Q: What surface does this minibinder cover on the probable chemoreceptor glutamine deamidase CheD from Campylobacterales?

The target is: MKQKIIYSEQFYVTADPHEEIVTVLGSCVAVCLWDTKNKICGMNHYLLPLWNGNGLQSLKFGNISTEKMIQAMFTAGASKRHTVAKIFGGALININEEFSVGPRNVQIAKDVLQEYKIPIISQDTGGPSGRKVYFSNEDGSAYIKYSKNS

The starting binder is: QDDYDEDFENIYDVEIAFYRKDDPDGEIYVKLFNANSKKEAKEKAAKVVKKILKDGKYKILFILLKLVR

Predicted structure:
């Protein structure tokens, strides 16, 4: 498996069946998309839930990042009919009420996916621990390493 | 007619959590994958568990099969 590592404010789309996409998440979220028929996958990594129309659009916002990745999937040849989603991350790293964006980052992913009618077939979100996520275009599976520090 | 929706009615999400025998308080690892029937989910889970346990370094924490929706 070739690994493509992505960082915050990035997404990546591939049609290579021998590629996996890797990222590390705290309160940030990764949406994973997989076309089950054409074997195309994508993963993003965003920090904040919603671009509200002020300032420059940026991939740090969940709605912008997820929408642009969906379009990149279609450009790569994915079909809406066969595309499914998985959501990872959104940990409650900062317990103070000032306050983790994790749950809001998860919710914006769900909202965008619902708008595009892309079914969510797996989730591993919330909780106290960060995650390293490996998403495979071979079979659409995921592998997660959790830190046990909570 | 919702032939499209029926294709997703039987999707199972399989979660297998495991850890290193020599570091039980360390990292937890999870494999997540899908199947199109309960039978397929059980068959895939058995194969994955066999691979995890092959070298004797890991223990299974739990296996969860969940019907999506």
């Amino acid at each position: 498996m070739k690994q493509k590592i992505i960082y915050s404010e990035q997404f990546y789309v591939t049609a290579d069946p021998h590629e996996e996409i890797v990222t590390v998440l705290g309160s940030c979220v990764a949406v994973c998309l997989w076309d089950t028929k054409n074997k195309i996958c994508g993963m993003n990594h965003y920090l904040l839930p919603l671009w509200n129309g002020n300032g420059l659009q940026s991939l740090k916002f969940g709605n912008i990042s997820t929408e642009k990745m969906i379009q990149a999937m279609f450009t790569a040849g994915a079909s809406k009919r066969h595309t499914v989603a998985k959501i990872f991350g959104g940990a409650l790293i900062n317990i103070n009420e000032e306050f983790s964006v994790g749950p809001r980052n998860v919710q914006i992913a769900k909202d965008v996916l619902q708008e595009y009618k892309i079914p969510i077939i797996s989730q591993d979100t919330g909780g106290p621990s960060g995650r390293k996520v490996y998403f495979s275009n071979e079979d659409g599976s995921a592998y997660i390493k959790y830190s046990k520090n909570s | 007619q919702d032939d499209y929706d029926e294709d997703f009615e039987n999707i199972y999400d399989v979660e297998i959590a495991f850890y290193r025998k020599d570091d039980p308080d360390g990292e937890i690892y999870v494999k997540l994958f899908n199947a199109n029937s309960k039978k397929e989910a059980k068959e895939k889970a058995a194969k994955v568990v066999k691979k995890i346990l092959k070298d004797g370094k890991y223990k299974i924490l739990f296996i969860l099969l969940k019907l999506v929706r």

A: It covers mainly strands, at CheD's Ser141 to Tyr146, Ile121 to Asp124, Lys86 and Phe88. The binder's second strand pairs with the first of these stretches: Ile28, Val30 and Leu32 make backbone hydrogen bonds with target Tyr146, Ile144 and Ala142. Every structure and outcome here is computed, not measured. Each mutant is built on and compared with the baseline, the best design so far.

Q: What happens with Tyr4 to Asn, Asp25 to Asn and Ile28 to Pro?

A: This mutant is disfavored by the calculation. Positions 4 and 25 give up only glancing contacts. Pro28 rests against target Tyr146 but loses the backbone hydrogen bond, a plausible cost since proline has no amide hydrogen.

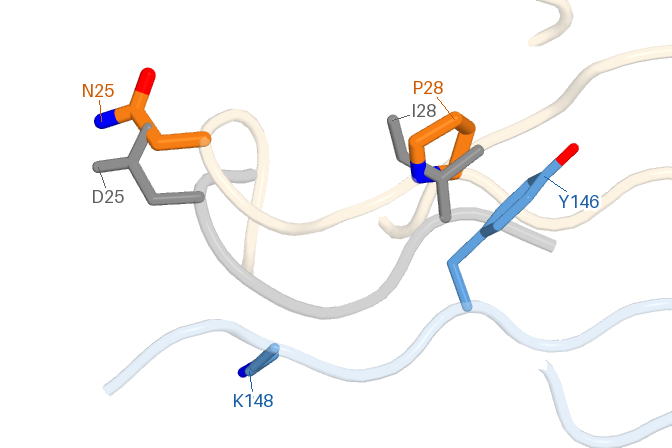
Ile28 to Pro and Asp25 to Asn, with old side chains gray, new ones orange, and target Tyr146 and Lys148 blue. These views use one predicted model apiece and draw its polar contacts as dashes; the description keeps to bonds found in a majority of the models.

Q: And Phe8 to Trp, Asn10 to Glu and Leu64 to Lys?

A: The calculation favors them, and all three enter the baseline. In the first helix, Phe8 lies against target Val84, whereas Trp8 only grazes target Arg81 and Pro119. The other two positions make no lasting contact, so the interface doesn't explain the gain.

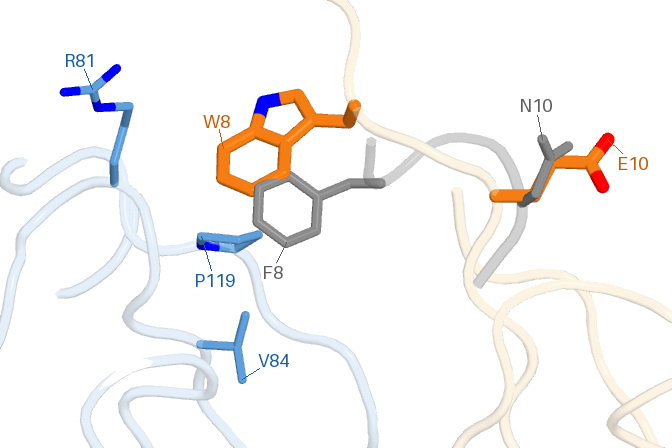
Phe8 to Trp and Asn10 to Glu, with target Arg81, Val84 and Pro119.

Q: What about Asp13 to Tyr, Tyr29 to Trp and Val30 to Ile?

A: They are strongly disfavored. In the baseline, Asp13 hydrogen-bonds to target Ser122, Tyr29 lies against target Tyr143 and Lys145, and Val30 meets target Tyr146. The mutant cannot be placed reliably, so crowding by three larger side chains is only a guess.

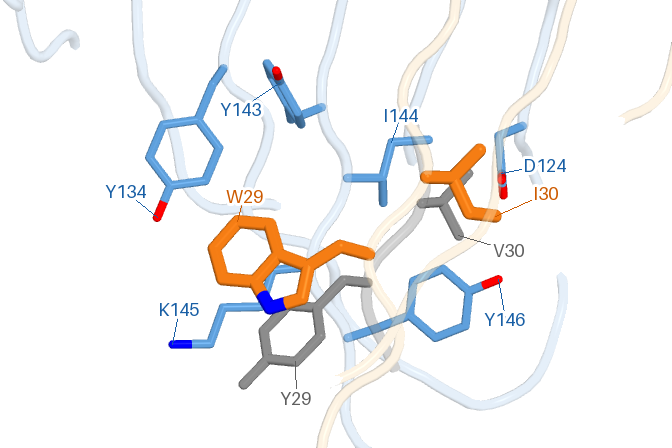
Val30 to Ile and Tyr29 to Trp, with target Tyr143 through Tyr146.

Q: Tyr4 to Gln alone?

A: The calculation is indifferent. Neither side chain at this helix position keeps hold of CheD.

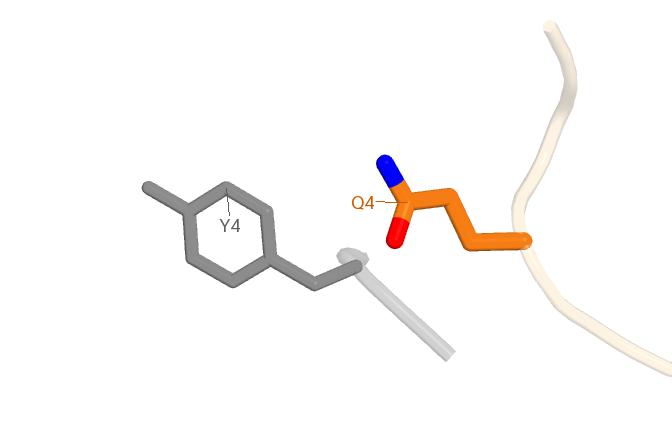
Tyr4 to Gln, with the old binder overlaid on the new pose and no target residue close enough to draw.

Q: How does Val30 to Met fare?

A: It comes out level, so valine stays. Methionine preserves the backbone bond to target Ile144 and the contact with target Tyr146. Binder Glu27 gains a salt bridge to target Lys145, without evident benefit.

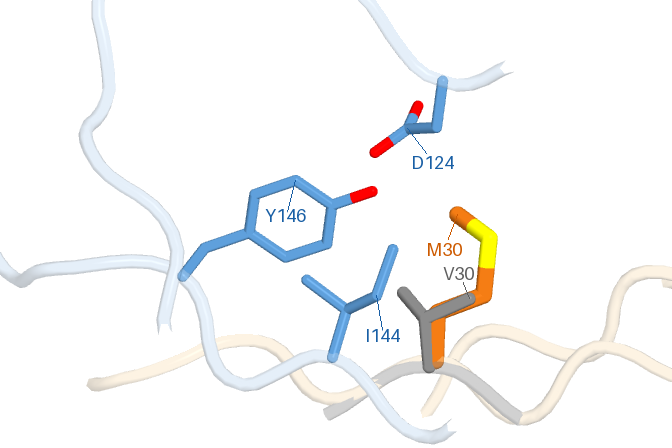
Val30 to Met, with target Asp124, Ile144 and Tyr146.

Q: Asp13 to Glu, Glu27 to Tyr and Asn34 to Pro?

A: That combination is disfavored. Glu13 keeps the bond to target Ser122 and adds a salt bridge to target Lys86, while position 27 shifts from CheD's Tyr146 to its Lys145 and Ser147. Pro34 trades a hydrogen bond with target Lys86 for contact with target Trp34 and Asp139. Proline may suit this strand poorly, though its effect isn't isolated.

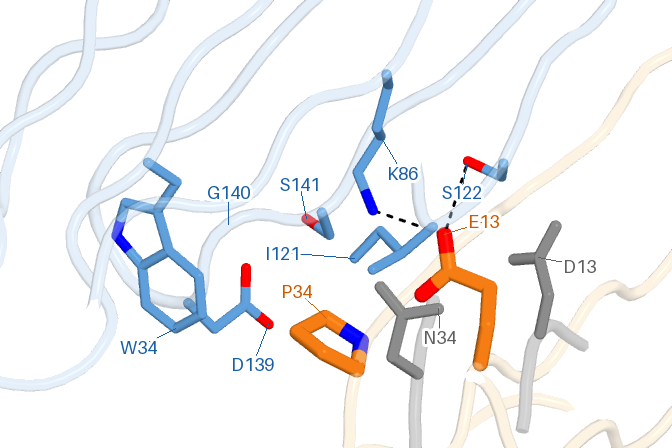
Asp13 to Glu and Asn34 to Pro, with target Trp34, Lys86, Ser122 and Asp139.

Q: Glu15 to Asp, Glu27 to Gln and Val30 to Phe?

A: The calculation strongly disfavors this mutant. Beforehand, Glu15 sits near target Asp124, and Glu27 and Val30 touch target Tyr146. Afterward there is no trustworthy arrangement of the complex, leaving the cause unclear.

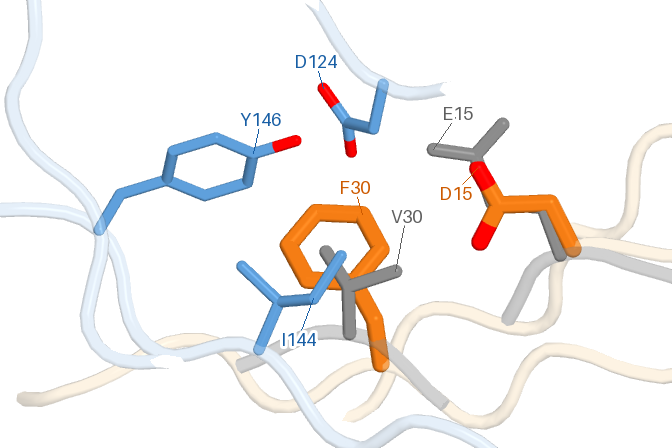
Val30 to Phe and Glu15 to Asp, with target Asp124, Ile144 and Tyr146.

Q: What of Pro24 to Ile, Tyr29 to Phe and Lys31 to Glu?

A: Together they are disfavored. Loop position 24 stays off the interface, Phe29 still meets target Tyr143 and Lys145, and position 31 still meets target Tyr143 despite its reversed charge. These contacts don't account for the decline.

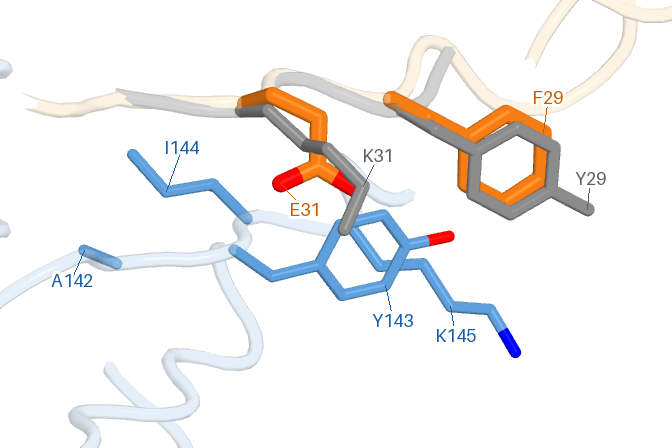
Tyr29 to Phe and Lys31 to Glu, with target Ala142 through Lys145.

Q: Glu6 to Asp, Tyr29 to Arg and Leu32 to His?

A: The result is a tie, and the baseline stands. Position 6 loses a faint touch on target Arg81. Arg29 hydrogen-bonds to target Tyr143 but brings positive charge near target Lys145. His32 retains leucine's backbone bond and its contacts with target Phe88 and Ile144, adding hydrogen bonds to target Ser122 and Asp124. Repulsion and the cost of burying polar groups may offset the new bonds.

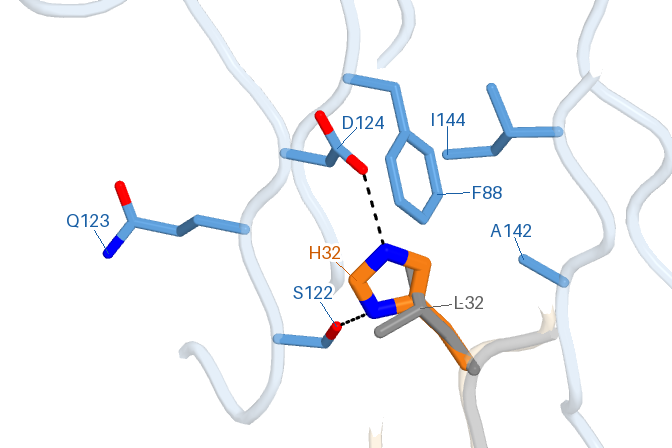
Leu32 to His, with target Phe88, Ser122, Asp124, Ala142 and Ile144.

Q: Tyr29 to Phe by itself?

A: It is neither favored nor disfavored. The ring still lies against target Tyr143 and Lys145, so the hydroxyl seems dispensable. That points to the edits at 24 or 31, or the combination, in the earlier Phe29 mutant.

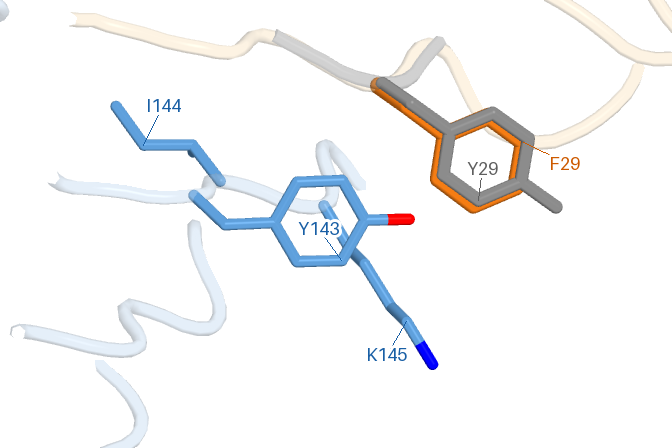
Tyr29 to Phe, with target Tyr143, Ile144 and Lys145.

Q: Asp25 to Glu?

A: The calculation sees no real difference. Either acidic side chain in this loop merely brushes target Lys148.

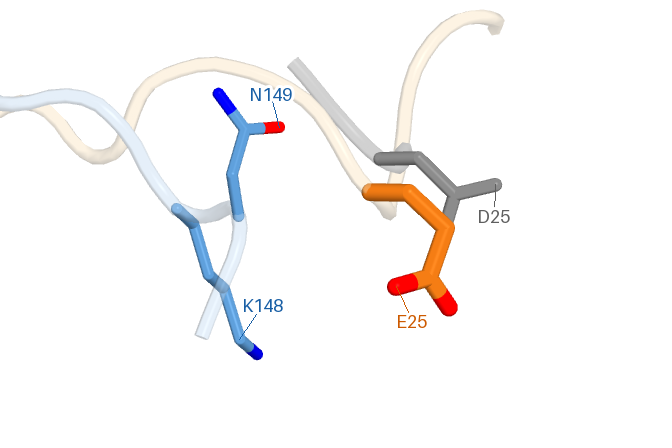
Asp25 to Glu, with target Lys148 and Asn149.

Q: Asp25 to Gln, Glu27 to Asp and Tyr29 to Thr?

A: These are heavily disfavored. Gln25 gains a hydrogen bond involving the backbone with target Lys148, but Asp27 only skims target Tyr146, and Thr29 scarcely reaches target Tyr143 and Lys145. Losing the broad aromatic face at 29 is a likely contributor.

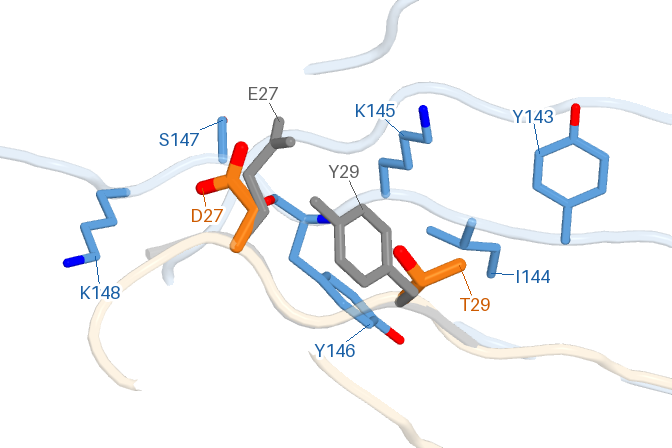
Tyr29 to Thr and Glu27 to Asp, with target Tyr143 through Lys148.

Q: Glu6 to Asp on its own?

A: The outcome is essentially unchanged. The shorter helix side chain loses a marginal contact with target Arg81, which apparently matters little.

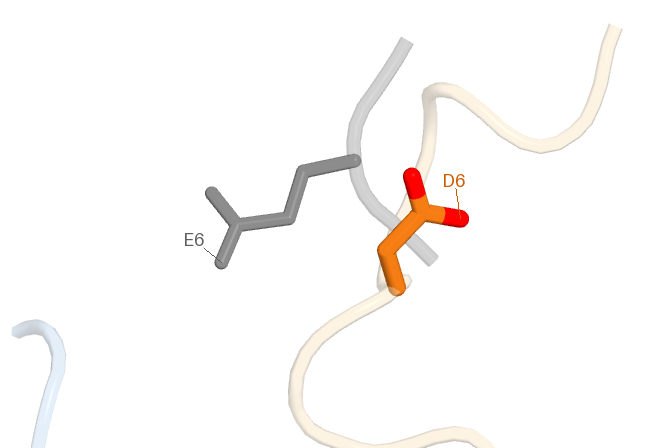
Glu6 to Asp, with the old binder overlaid on the new pose and no target residue close enough to draw.

Q: And Glu27 to Thr?

A: This edit is favored by the calculation and joins the baseline. The loop residue moves from target Tyr146 to target Lys145, while binder Leu32 loses contact with target Ile144. Threonine's preference for extended backbones may help just ahead of the pairing strand, but the contacts alone give no clear reason.

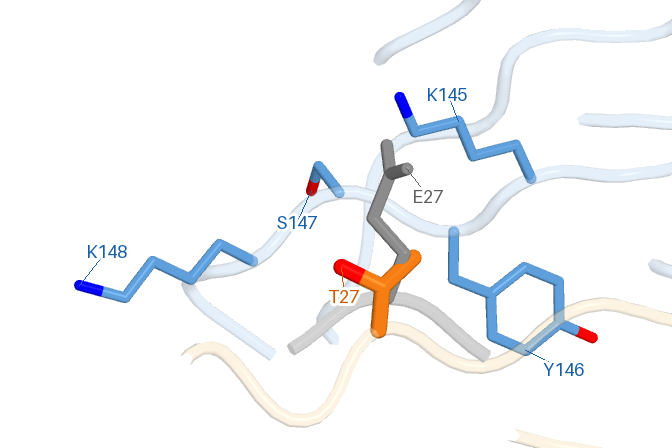
Glu27 to Thr, with target Lys145 through Lys148.

Q: What does Ile28 to Pro do alone?

A: The calculation disfavors it. Both residues lean on target Tyr146, but only isoleucine makes the backbone hydrogen bond. With the edit isolated, this end of the strand pairing looks important.

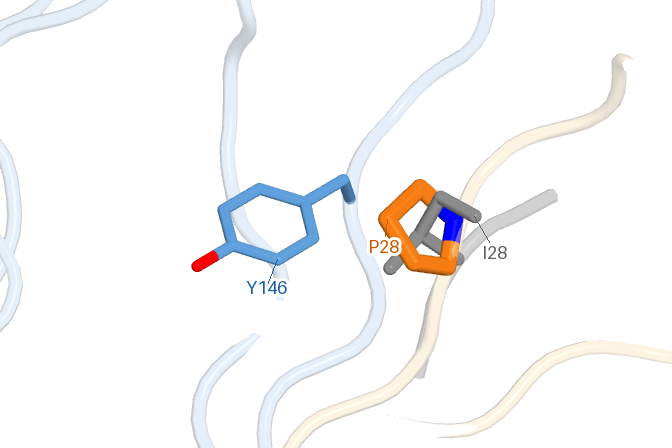
Ile28 to Pro, with target Tyr146.

Q: Trp8 to Phe, Asp25 to Asn and Ile28 to Pro?

A: This set is strongly disfavored. Pro28 again loses the backbone bond and now only grazes the target strand, and binder Lys31 comes off target Tyr143. Asn25 loses a light touch on target Lys148, and position 8 has no stable contact either way. The two added edits appear to compound proline's cost.

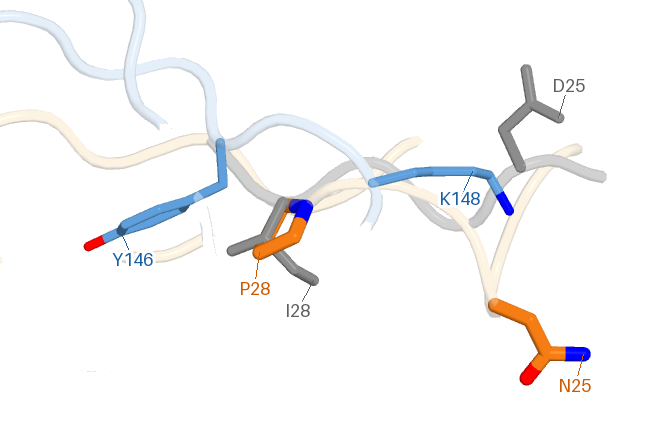
Ile28 to Pro and Asp25 to Asn, with target Tyr146 and Lys148.

Q: How about Asn34 to Glu?

A: It is disfavored by a wide margin. The hydrogen bond to target Lys86 becomes a salt bridge, and Glu34 meets target Ile121 while binder Ile11 loses that contact. The lost hydrophobic packing, or added negative charge near target Asp139, may outweigh the ion pair.

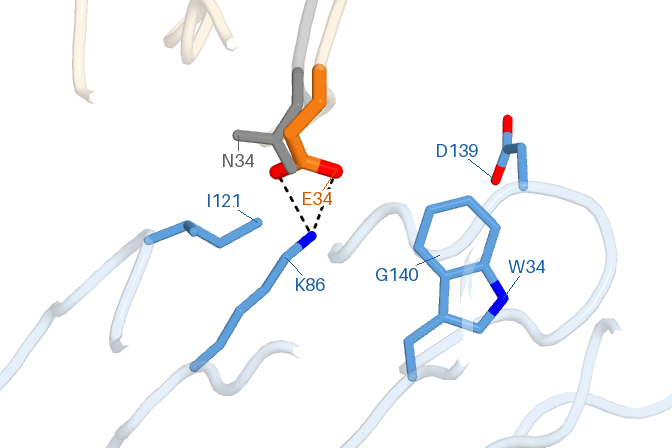
Asn34 to Glu, with target Trp34, Lys86, Ile121 and Asp139.

Q: Glu15 to Lys, Val30 to Met and Ile63 to Val?

A: The calculation favors this mutant, which becomes the baseline. In the first strand, Lys15 replaces a negative charge near target Asp124 and hydrogen-bonds to the backbone of target Gln123. Met30 keeps valine's contacts, position 63 stays off the interface, and binder Leu32 gains packing against target Ala142 and Ile144. Since Met30 alone is neutral in an earlier baseline, the charge reversal is a plausible but unproven cause.

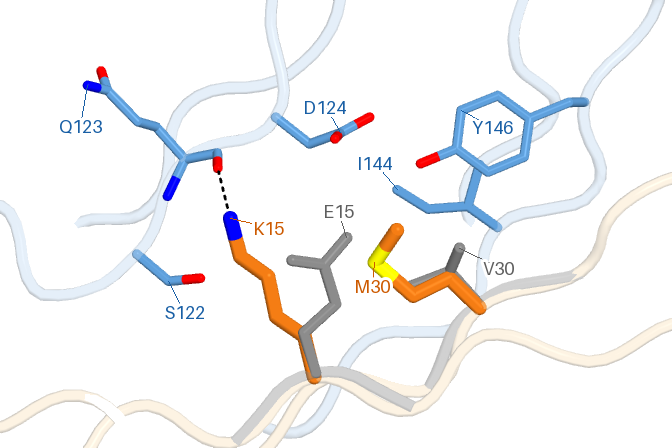
Val30 to Met and Glu15 to Lys, with target Gln123, Asp124, Ile144 and Tyr146.

Q: Which design is best overall?

A: This last baseline, which is strongly favored over the start and has a confidently predicted interface. It carries Phe8 to Trp, Asn10 to Glu, Glu15 to Lys, Glu27 to Thr, Val30 to Met, Ile63 to Val and Leu64 to Lys.

Its sequence is: QDDYDEDWEEIYDVKIAFYRKDDPDGTIYMKLFNANSKKEAKEKAAKVVKKILKDGKYKILFVKLKLVR

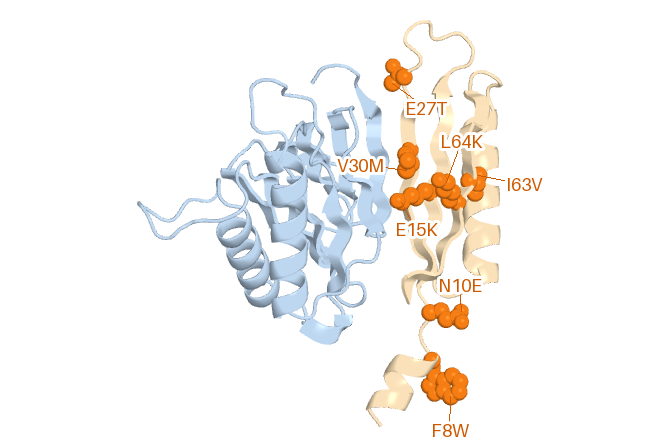
The final complex, with the target pale blue, the binder pale orange and side chains that differ from the start as orange spheres.

Q: So what does this target want from a binder?

A: The predictions favor an unbroken strand, with binder positions 28, 30 and 32 bonded to the backbone of target Tyr146, Ile144 and Ala142. Isoleucine suits 28, valine or methionine 30, and leucine 32. Tyrosine or phenylalanine at 29 covers target Tyr143 and Lys145, although a mutant with Arg29 and His32 holds level.

Around that strand, they favor threonine at 27, neutral asparagine at 34 beside target Lys86, and probably lysine at 15 near target Asp124. The best design also keeps Asp13 on target Ser122, Lys31 on target Tyr143, and hydrophobic Ile11 and Val68 on target Ile121. The predictions disfavor proline at 28 and glutamate at 34. Proline at 34, threonine at 29 and bulkier rings at 29 or 30 are suspect too, but appear only alongside other edits.